The target is a protein from Candidatus Competibacteraceae in the EscE/YscE/SsaE family, co-chaperones of the type III secretion needle protein. Proteins of this family help keep needle subunits from assembling too early inside the cell.

The target's sequence: MTSPQTAHCFPLEDELQADGQGVLRRLLLEDLSQQAAQIKRVLDGGVAPAEFERVYNLHNAINAAATVVEKVWQRFHPA

Its binding site is built from helices. The middle is largely hydrophobic, with L12, L16, L28, L32, I39, V55, L58, A61, A65, V68, V72 and F76. Charged residues lie among and around them: E13 and D31 are acidic, while R54, K71 and R75 are basic.

The binder is a 73-residue minibinder, and its starting sequence is: MSEIERQARRIRELIKELRRRSKSPDDDDLFDAAEAFVDAFFESKIEEDPLFKRAFEKALRLIRIFLTFMSSS

The predicted pose of the binder on its target:
Amino acid sequence: MTSPQTAHCFPLEDELQADGQGVLRRLLLEDLSQQAAQIKRVLDGGVAPAEFERVYNLHNAINAAATVVEKVWQRFHPA
Amino acid sequence: MSEIERQARRIRELIKELRRRSKSPDDDDLFDAAEAFVDAFFESKIEEDPLFKRAFEKALRLIRIFLTFMSSS
Repeated sequence: MTSPQTAHCFPLEDELQADGQGVLRRLLLEDLSQQAAQIKRVLDGGVAPAEFERVYNLHNAINAAATVVEKVWQRFHPA
Repeated sequence: MSEIERQARRIRELIKELRRRSKSPDDDDLFDAAEAFVDAFFESKIEEDPLFKRAFEKALRLIRIFLTFMSSS
């Protein structure tokens, strides 16, 4: 049975440098997109007015992080 | 104070230092995106919301990679 503890944080810097085909980049962007979609569902489901700006800013932050991922990957793998 | 907030403050200081060292206009978009992320983190005060906290932890790790790349140039 394969039941290893899979909680590991490998050095993303080394993995991004080795990611010439963009597999890791795509996985990271997809994960961030899923998180943004979860936050958007919270916004769409209705939040109290006092919470709306906070949740909206969180959604913007996740999108900014996605921009950083893309630009960092491009720095390691210039076209 | 949480470890996430501590890391976010460290990232903010590192962005300031890297921006002072960098003379390339090509890097401004990267610095702007990283600053926008950190600013939104502090404005959102997500520390007590486990759903949003997990999302920020992953994003913080990715920003750390950006800053490591820039510091090695």

It meets the target mainly through its helices 2 and 3 and the loop between them. Structures and outcomes alike are computed, the outcomes being scores of the predicted interfaces, and nothing here is measured; whether any of these designs really binds is unknown. Each mutant is compared with the reference, the best design so far, which at first is the starting design.

### K58N+F69E, both on helix 3

The K58N+F69E mutant is predicted to bind worse than the reference, which stays in place. In the reference, the binder's K58 forms a salt bridge with target D31, and its F69 packs against target F76. The mutant's modelled structure is too uncertain to show where N58 and E69 settle. A likely contributor is E69, which puts a charge where an aromatic ring met a hydrophobic residue, but the two mutations are not separated.

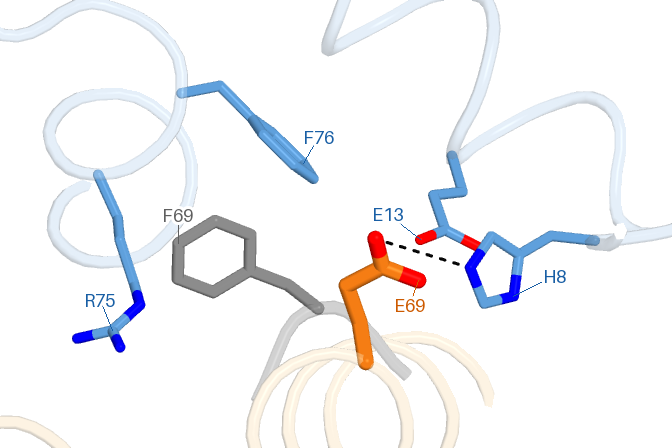
F69E in close-up, with the old side chain gray, the new one orange and target residues H8, E13, R75 and F76 blue. Here and below, any dashes link polar atoms that lie close in one sampled model; a bond that most other predictions lack is treated as absent in the text.

### A34M+I65H+F69Y, on helices 2 and 3

Predicted binding is weaker for the A34M+I65H+F69Y mutant, so the reference is unchanged. Binder A34, on helix 2, only grazes target V68. On helix 3, I65 lies against L12 and E13, and F69 against F76. No dependable placement emerges for M34, H65 or Y69. With three mutations made together, the contacts do not show which one costs the most.

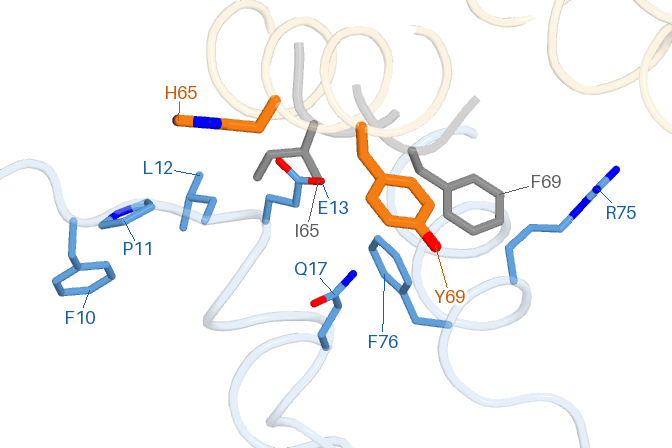
F69Y and I65H, with the mutant laid onto the earlier design's pose, near target residues L12, E13, R75 and F76.

### A33S+R54L+L62F, on helices 2 and 3

By the score, the A33S+R54L+L62F mutant is inferior, and the reference is kept. Binder A33 packs against target T67, and binder L62 sits against L28 and L32. The binder's own R54 (not the target's R54) has no steady contact to lose. The mutant's interface cannot be read with confidence. Phenylalanine is larger than leucine and may fit poorly at position 62, though A33S or R54L could equally be involved.

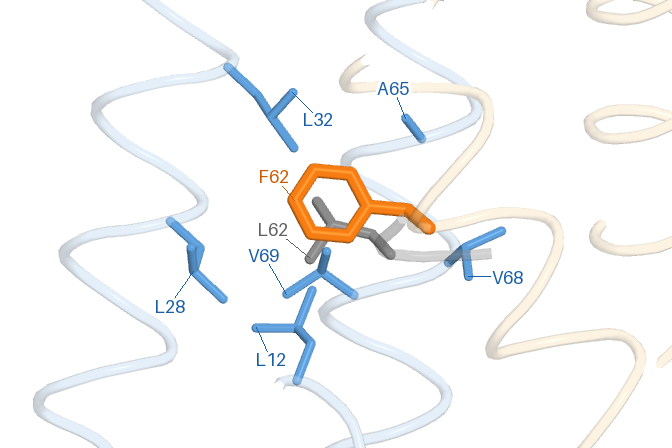
L62F beside target residues L12, L28, L32, A65, V68 and V69.

### F37I, on helix 2

The F37I mutation is predicted to weaken binding greatly, and the reference stands. Binder F37 packs on A61 and A65, two small alanines of the target. What I37 touches is unclear, because the model does not place it reliably. Isoleucine is also hydrophobic, so the loss probably reflects the phenylalanine's larger size or its aromatic ring. As a single mutation, this one isolates the position.

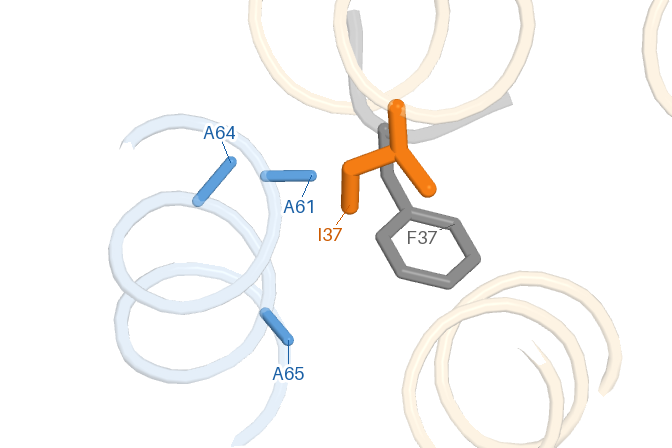
F37I in close-up, with target residues A61, A64 and A65.

### D29T+K58E, on helices 2 and 3

The D29T+K58E mutant is predicted to bind worse, and it is not carried forward. In the reference, D29 on helix 2 makes only slight contact with target K71, while K58 on helix 3 pairs with D31 in a salt bridge. The new contacts cannot be trusted. E58 would bring a negative charge towards the negative D31, so repulsion is a plausible part of the loss; the share due to D29T is unknown.

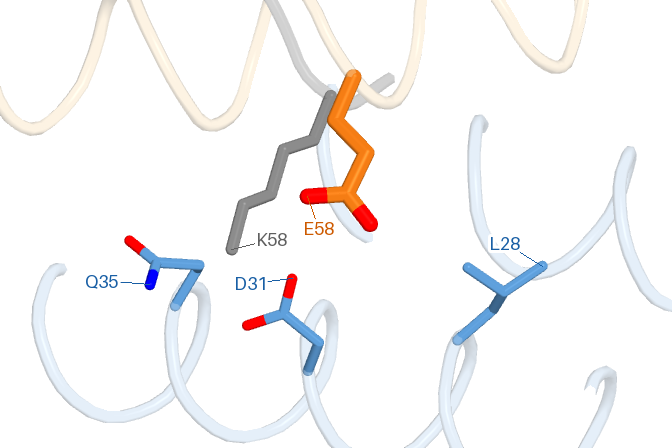
K58E near target residues L28, D31 and Q35.

### L30D, on helix 2

For the L30D mutant, predicted affinity decreases sharply, and the reference remains. Binder L30 packs on target K71. An acid might seem a natural partner for that lysine, yet the model finds no dependable position for D30. The hydrophobic surface given up here probably matters more than any charge pairing gained. Since nothing else changes, the effect belongs to this mutation.

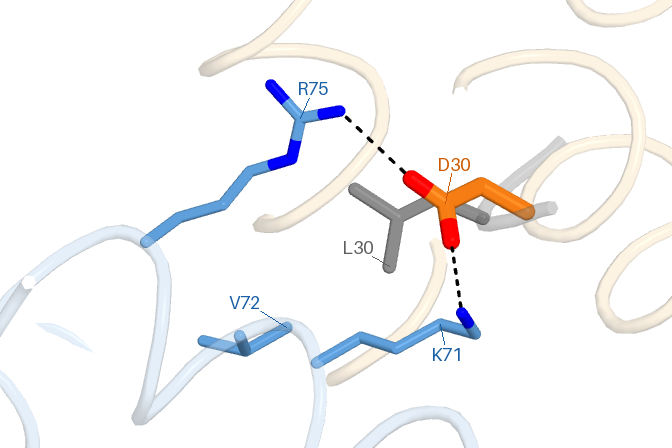
L30D in close-up, with target residues K71, V72 and R75.

### D26W+F66V, on helices 2 and 3

The D26W+F66V mutant is inferior by the score, so the reference does not change. Binder D26, on helix 2, has no steady partner on the target. F66, on helix 3, packs on V68 and V72. The mutant leaves the positions of W26 and V66 uncertain. Valine is smaller than phenylalanine and would probably cover less of the two target valines, but a cost from W26 cannot be excluded.

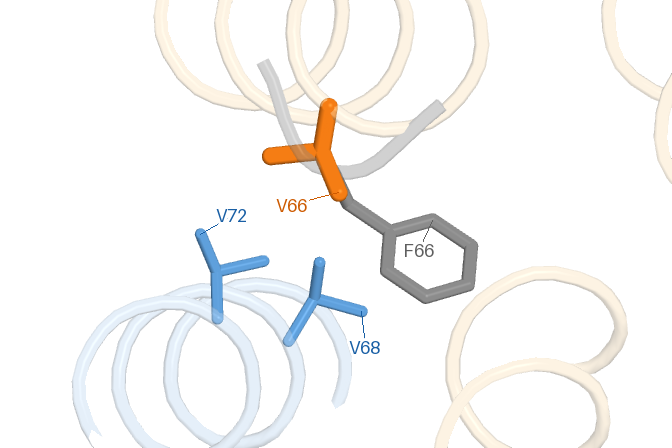
F66V facing target residues V68 and V72.

### S44Y+F56K, in the loop and on helix 3

Predicted binding is much weaker for the S44Y+F56K mutant, and the reference is retained. Binder S44 lies in the loop, where its backbone, not its side chain, hydrogen-bonds to target R54. F56, on helix 3, packs on L58 and A61. Neither new side chain is placed convincingly. K56 would set a positive charge against hydrophobic residues, a likely source of trouble, though S44Y may share in it.

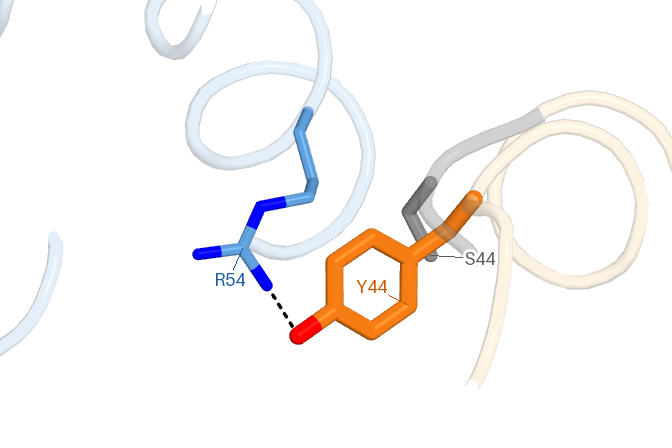
S44Y in close-up, with target residue R54.

### L30I, on helix 2

The L30I mutation is predicted to strengthen binding, and this mutant becomes the reference. Where L30 packed on target K71 alone, I30 packs on both K71 and V72. In the loop, S44 also gains packing on L58. Isoleucine is as hydrophobic and as large as leucine but branches differently, and the added contact with V72 is a reasonable explanation for the gain.

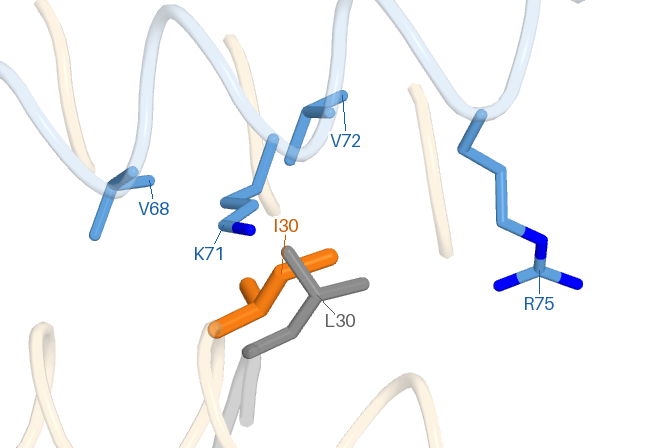
L30I among target residues V68, K71, V72 and R75.

### A33I, on helix 2

With the A33I mutation, the design is predicted to bind worse, and the reference carrying I30 is kept. A33 packs on T67 alone; I33 reaches A64, T67, V68 and K71. Elsewhere, S44 loses its packing on L58. More contact at the mutated position therefore does not bring a better score. The larger side chain may crowd a place that suits a small one.

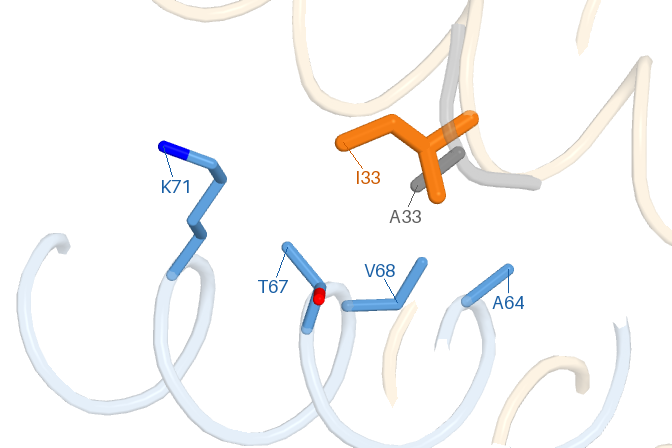
A33I with target residues A64, T67, V68 and K71.

### R64Y, on helix 3

The R64Y mutant is superior by the score and becomes the reference. Binder R64 has no steady contact with the target, and neither does Y64. The contacts therefore offer no explanation for the predicted gain.

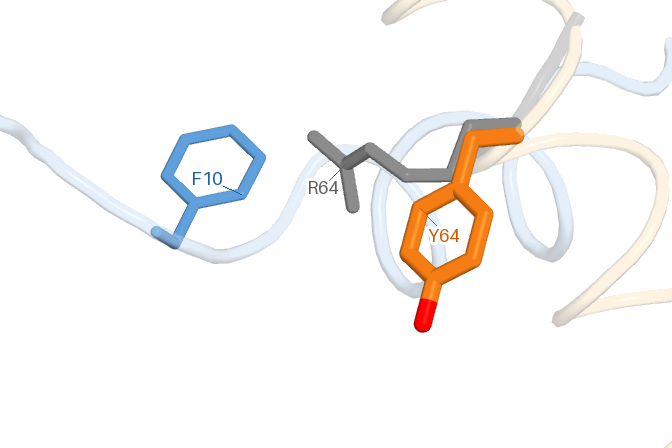
R64Y in close-up, with target residue F10.

### F41I+M70I, on helices 2 and 3

Predicted affinity increases for the F41I+M70I mutant, which is the new reference. Position 41, on helix 2, has no steady target contact before or after. On helix 3, M70 packs on R75 and F76, whereas I70 packs on V72 and R75. Around them, D27 gains packing on R75, F69 gains L12, and S73 exchanges packing on F76 for a hydrogen bond to R75. S44 no longer packs on R54. The shift towards V72 may help, but the mutations are not tested apart.

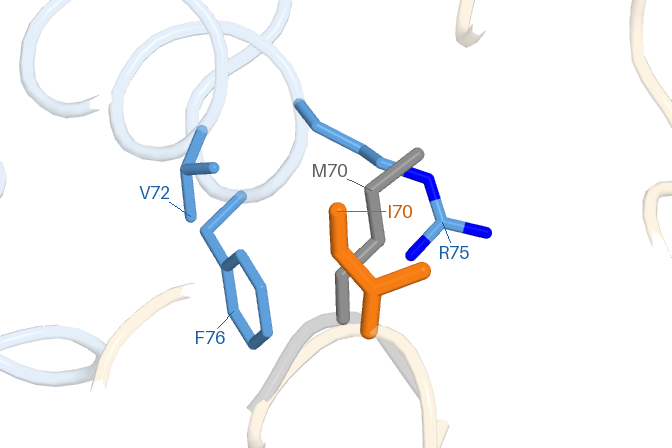
M70I beside target residues V72, R75 and F76.

### D27L+K58N, on helices 2 and 3

The D27L+K58N mutant scores about the same as the reference, which is kept. D27 both packs on target R75 and forms a salt bridge with it; L27 keeps only the packing. K58, by now barely in contact with D31, gives way to an N58 with no steady contact. D29 gains packing on K71 and F69 on V72, while I70 and S73 lose their contacts with R75. The retained packing and the new contacts may offset the lost charge pairing.

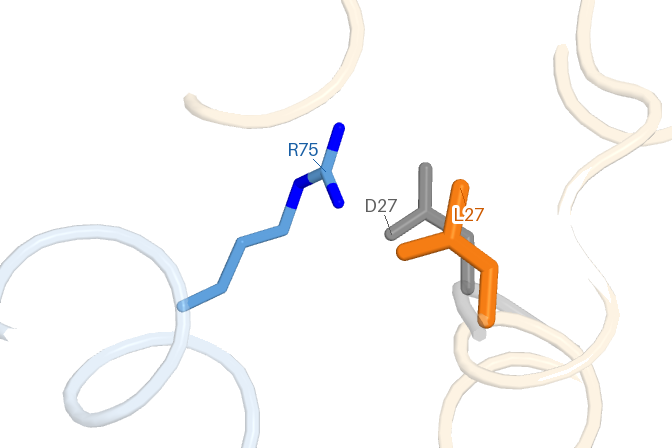
D27L in close-up, with target residue R75.

### A55I, on helix 3

The A55I mutation leaves predicted binding about level, and the reference stays. A55 packs on target Q35, while I55 also reaches Q38, I39 and I62. K58 regains its salt bridge with D31, but D49 loses its own with R54, and F52 exchanges V42 for V55. These losses may cancel what the larger hydrophobic side chain adds.

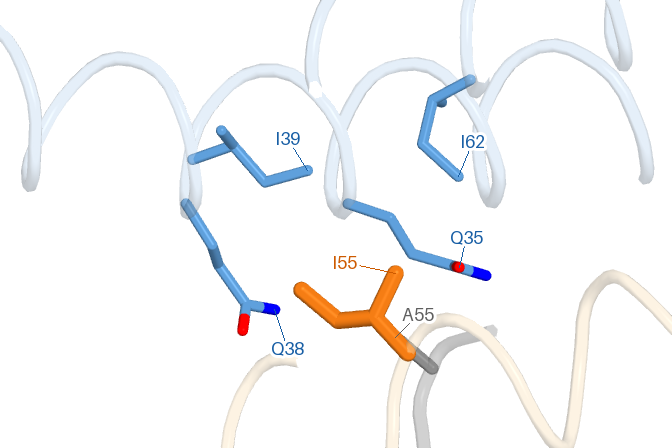
A55I among target residues Q35, Q38, I39 and I62.

### E43G+A55I+I65E, in the loop and on helix 3

The E43G+A55I+I65E mutant is predicted to bind better and becomes the reference. I55 makes the same wider set of contacts, with Q35, Q38, I39 and I62. In the loop, E43 barely met N57, and G43 has no steady contact. Position 65 packs on L12 as isoleucine and as glutamate alike. D29 gains K71 and I30 gains R75, while S44 loses L58 and I70 loses V72. Because A55I alone changes little, the gain seems to need E43G, I65E or the combination.

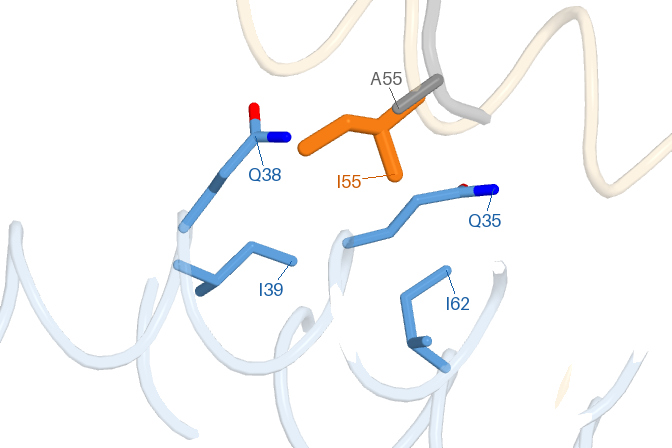
A55I, here alongside E43G and I65E, with target residues Q35, Q38, I39 and I62.

### A40G, on helix 2

The A40G mutant is predicted to bind about as well as the reference, which is not replaced. Both A40 and G40 only brush against N57, L58 and A61. F56 gains packing on I39, and I70 on V72, without a clear change in score. The side chain removed is a single methyl group, so a small effect is unsurprising.

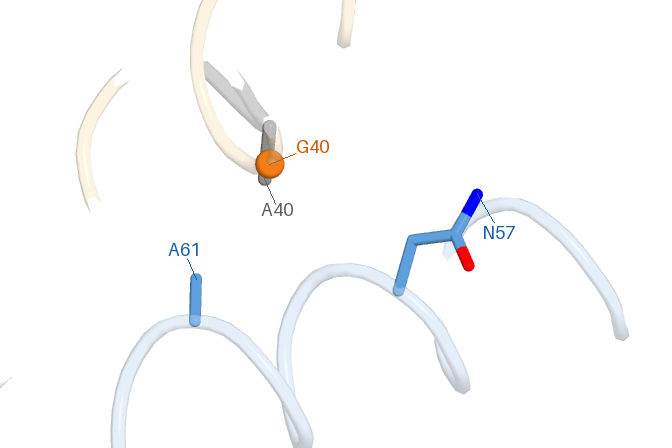
A40G near target residues N57 and A61.

### F69G, on helix 3

The F69G mutation is predicted to weaken binding greatly, and the reference holds. F69 now packs on L12, E13, L16 and F76. Glycine has no side chain with which to replace those contacts, which probably explains the loss, and the mutant's own interface is not modelled with confidence. Here position 69 is tested by itself.

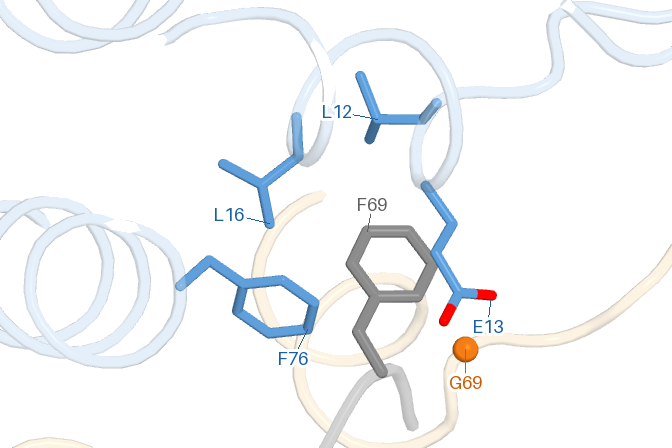
F69G, with the mutant laid onto the earlier design's pose, near target residues L12, E13, L16 and F76.

### The best design

The overall best is the E43G+A55I+I65E mutant, which also carries L30I, R64Y, F41I and M70I. It is predicted to bind far better than the starting design.

The final sequence: MSEIERQARRIRELIKELRRRSKSPDDDDIFDAAEAFVDAIFGSKIEEDPLFKRIFEKALRLIYEFLTFISSS

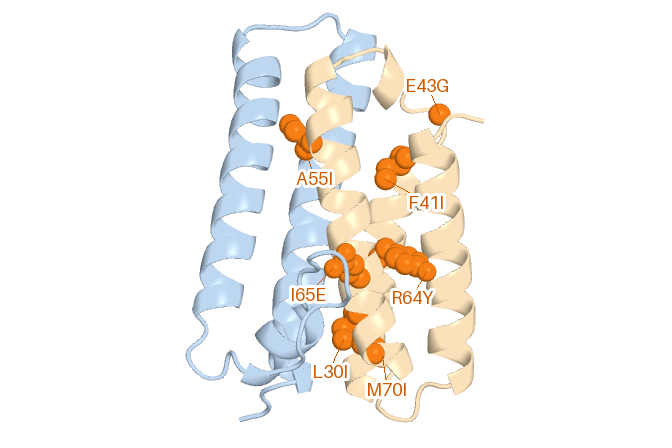
The whole complex, with the target pale blue, the binder pale orange and the side chains that differ from the start shown as orange spheres.

### What this target wants from a binder

The predictions favor a hydrophobic core on helices 2 and 3 of the binder. The clearest evidence is for F37, against A61 and A65, and F69, among L12, E13, L16 and F76: changing either one alone costs a great deal. An aromatic ring is the safe choice at both. F56 and F66 also pack on the hydrophobic surface, but their replacements were tested only alongside other mutations, so their importance is likely rather than shown.

Position 30 favors a branched hydrophobic side chain: isoleucine scores better than leucine, and aspartate far worse, despite the nearby lysine. Position 33 seems to prefer a small residue, since isoleucine scores worse there even with more contacts. Position 55 accepts isoleucine, though its benefit alone is not evident. I70, which packs near V72 and R75, is part of a favorable pair.

Charge appears to work best at the edges. D27 and D29 suit R75 and K71, and K58 suits D31, yet losing the charges at 27 and 58 together costs little. An acid at 58 is best avoided, though it was tested only with D29T. Glutamate at 65 is tolerated within a favorable combination, whereas histidine appeared only in an unfavorable one.

Above all, the predictions advise against placing charge in the hydrophobic core, trimming its key aromatics, or counting contacts as a substitute for fit. R64Y adds a further caution: a predicted gain can come without any visible change at the interface.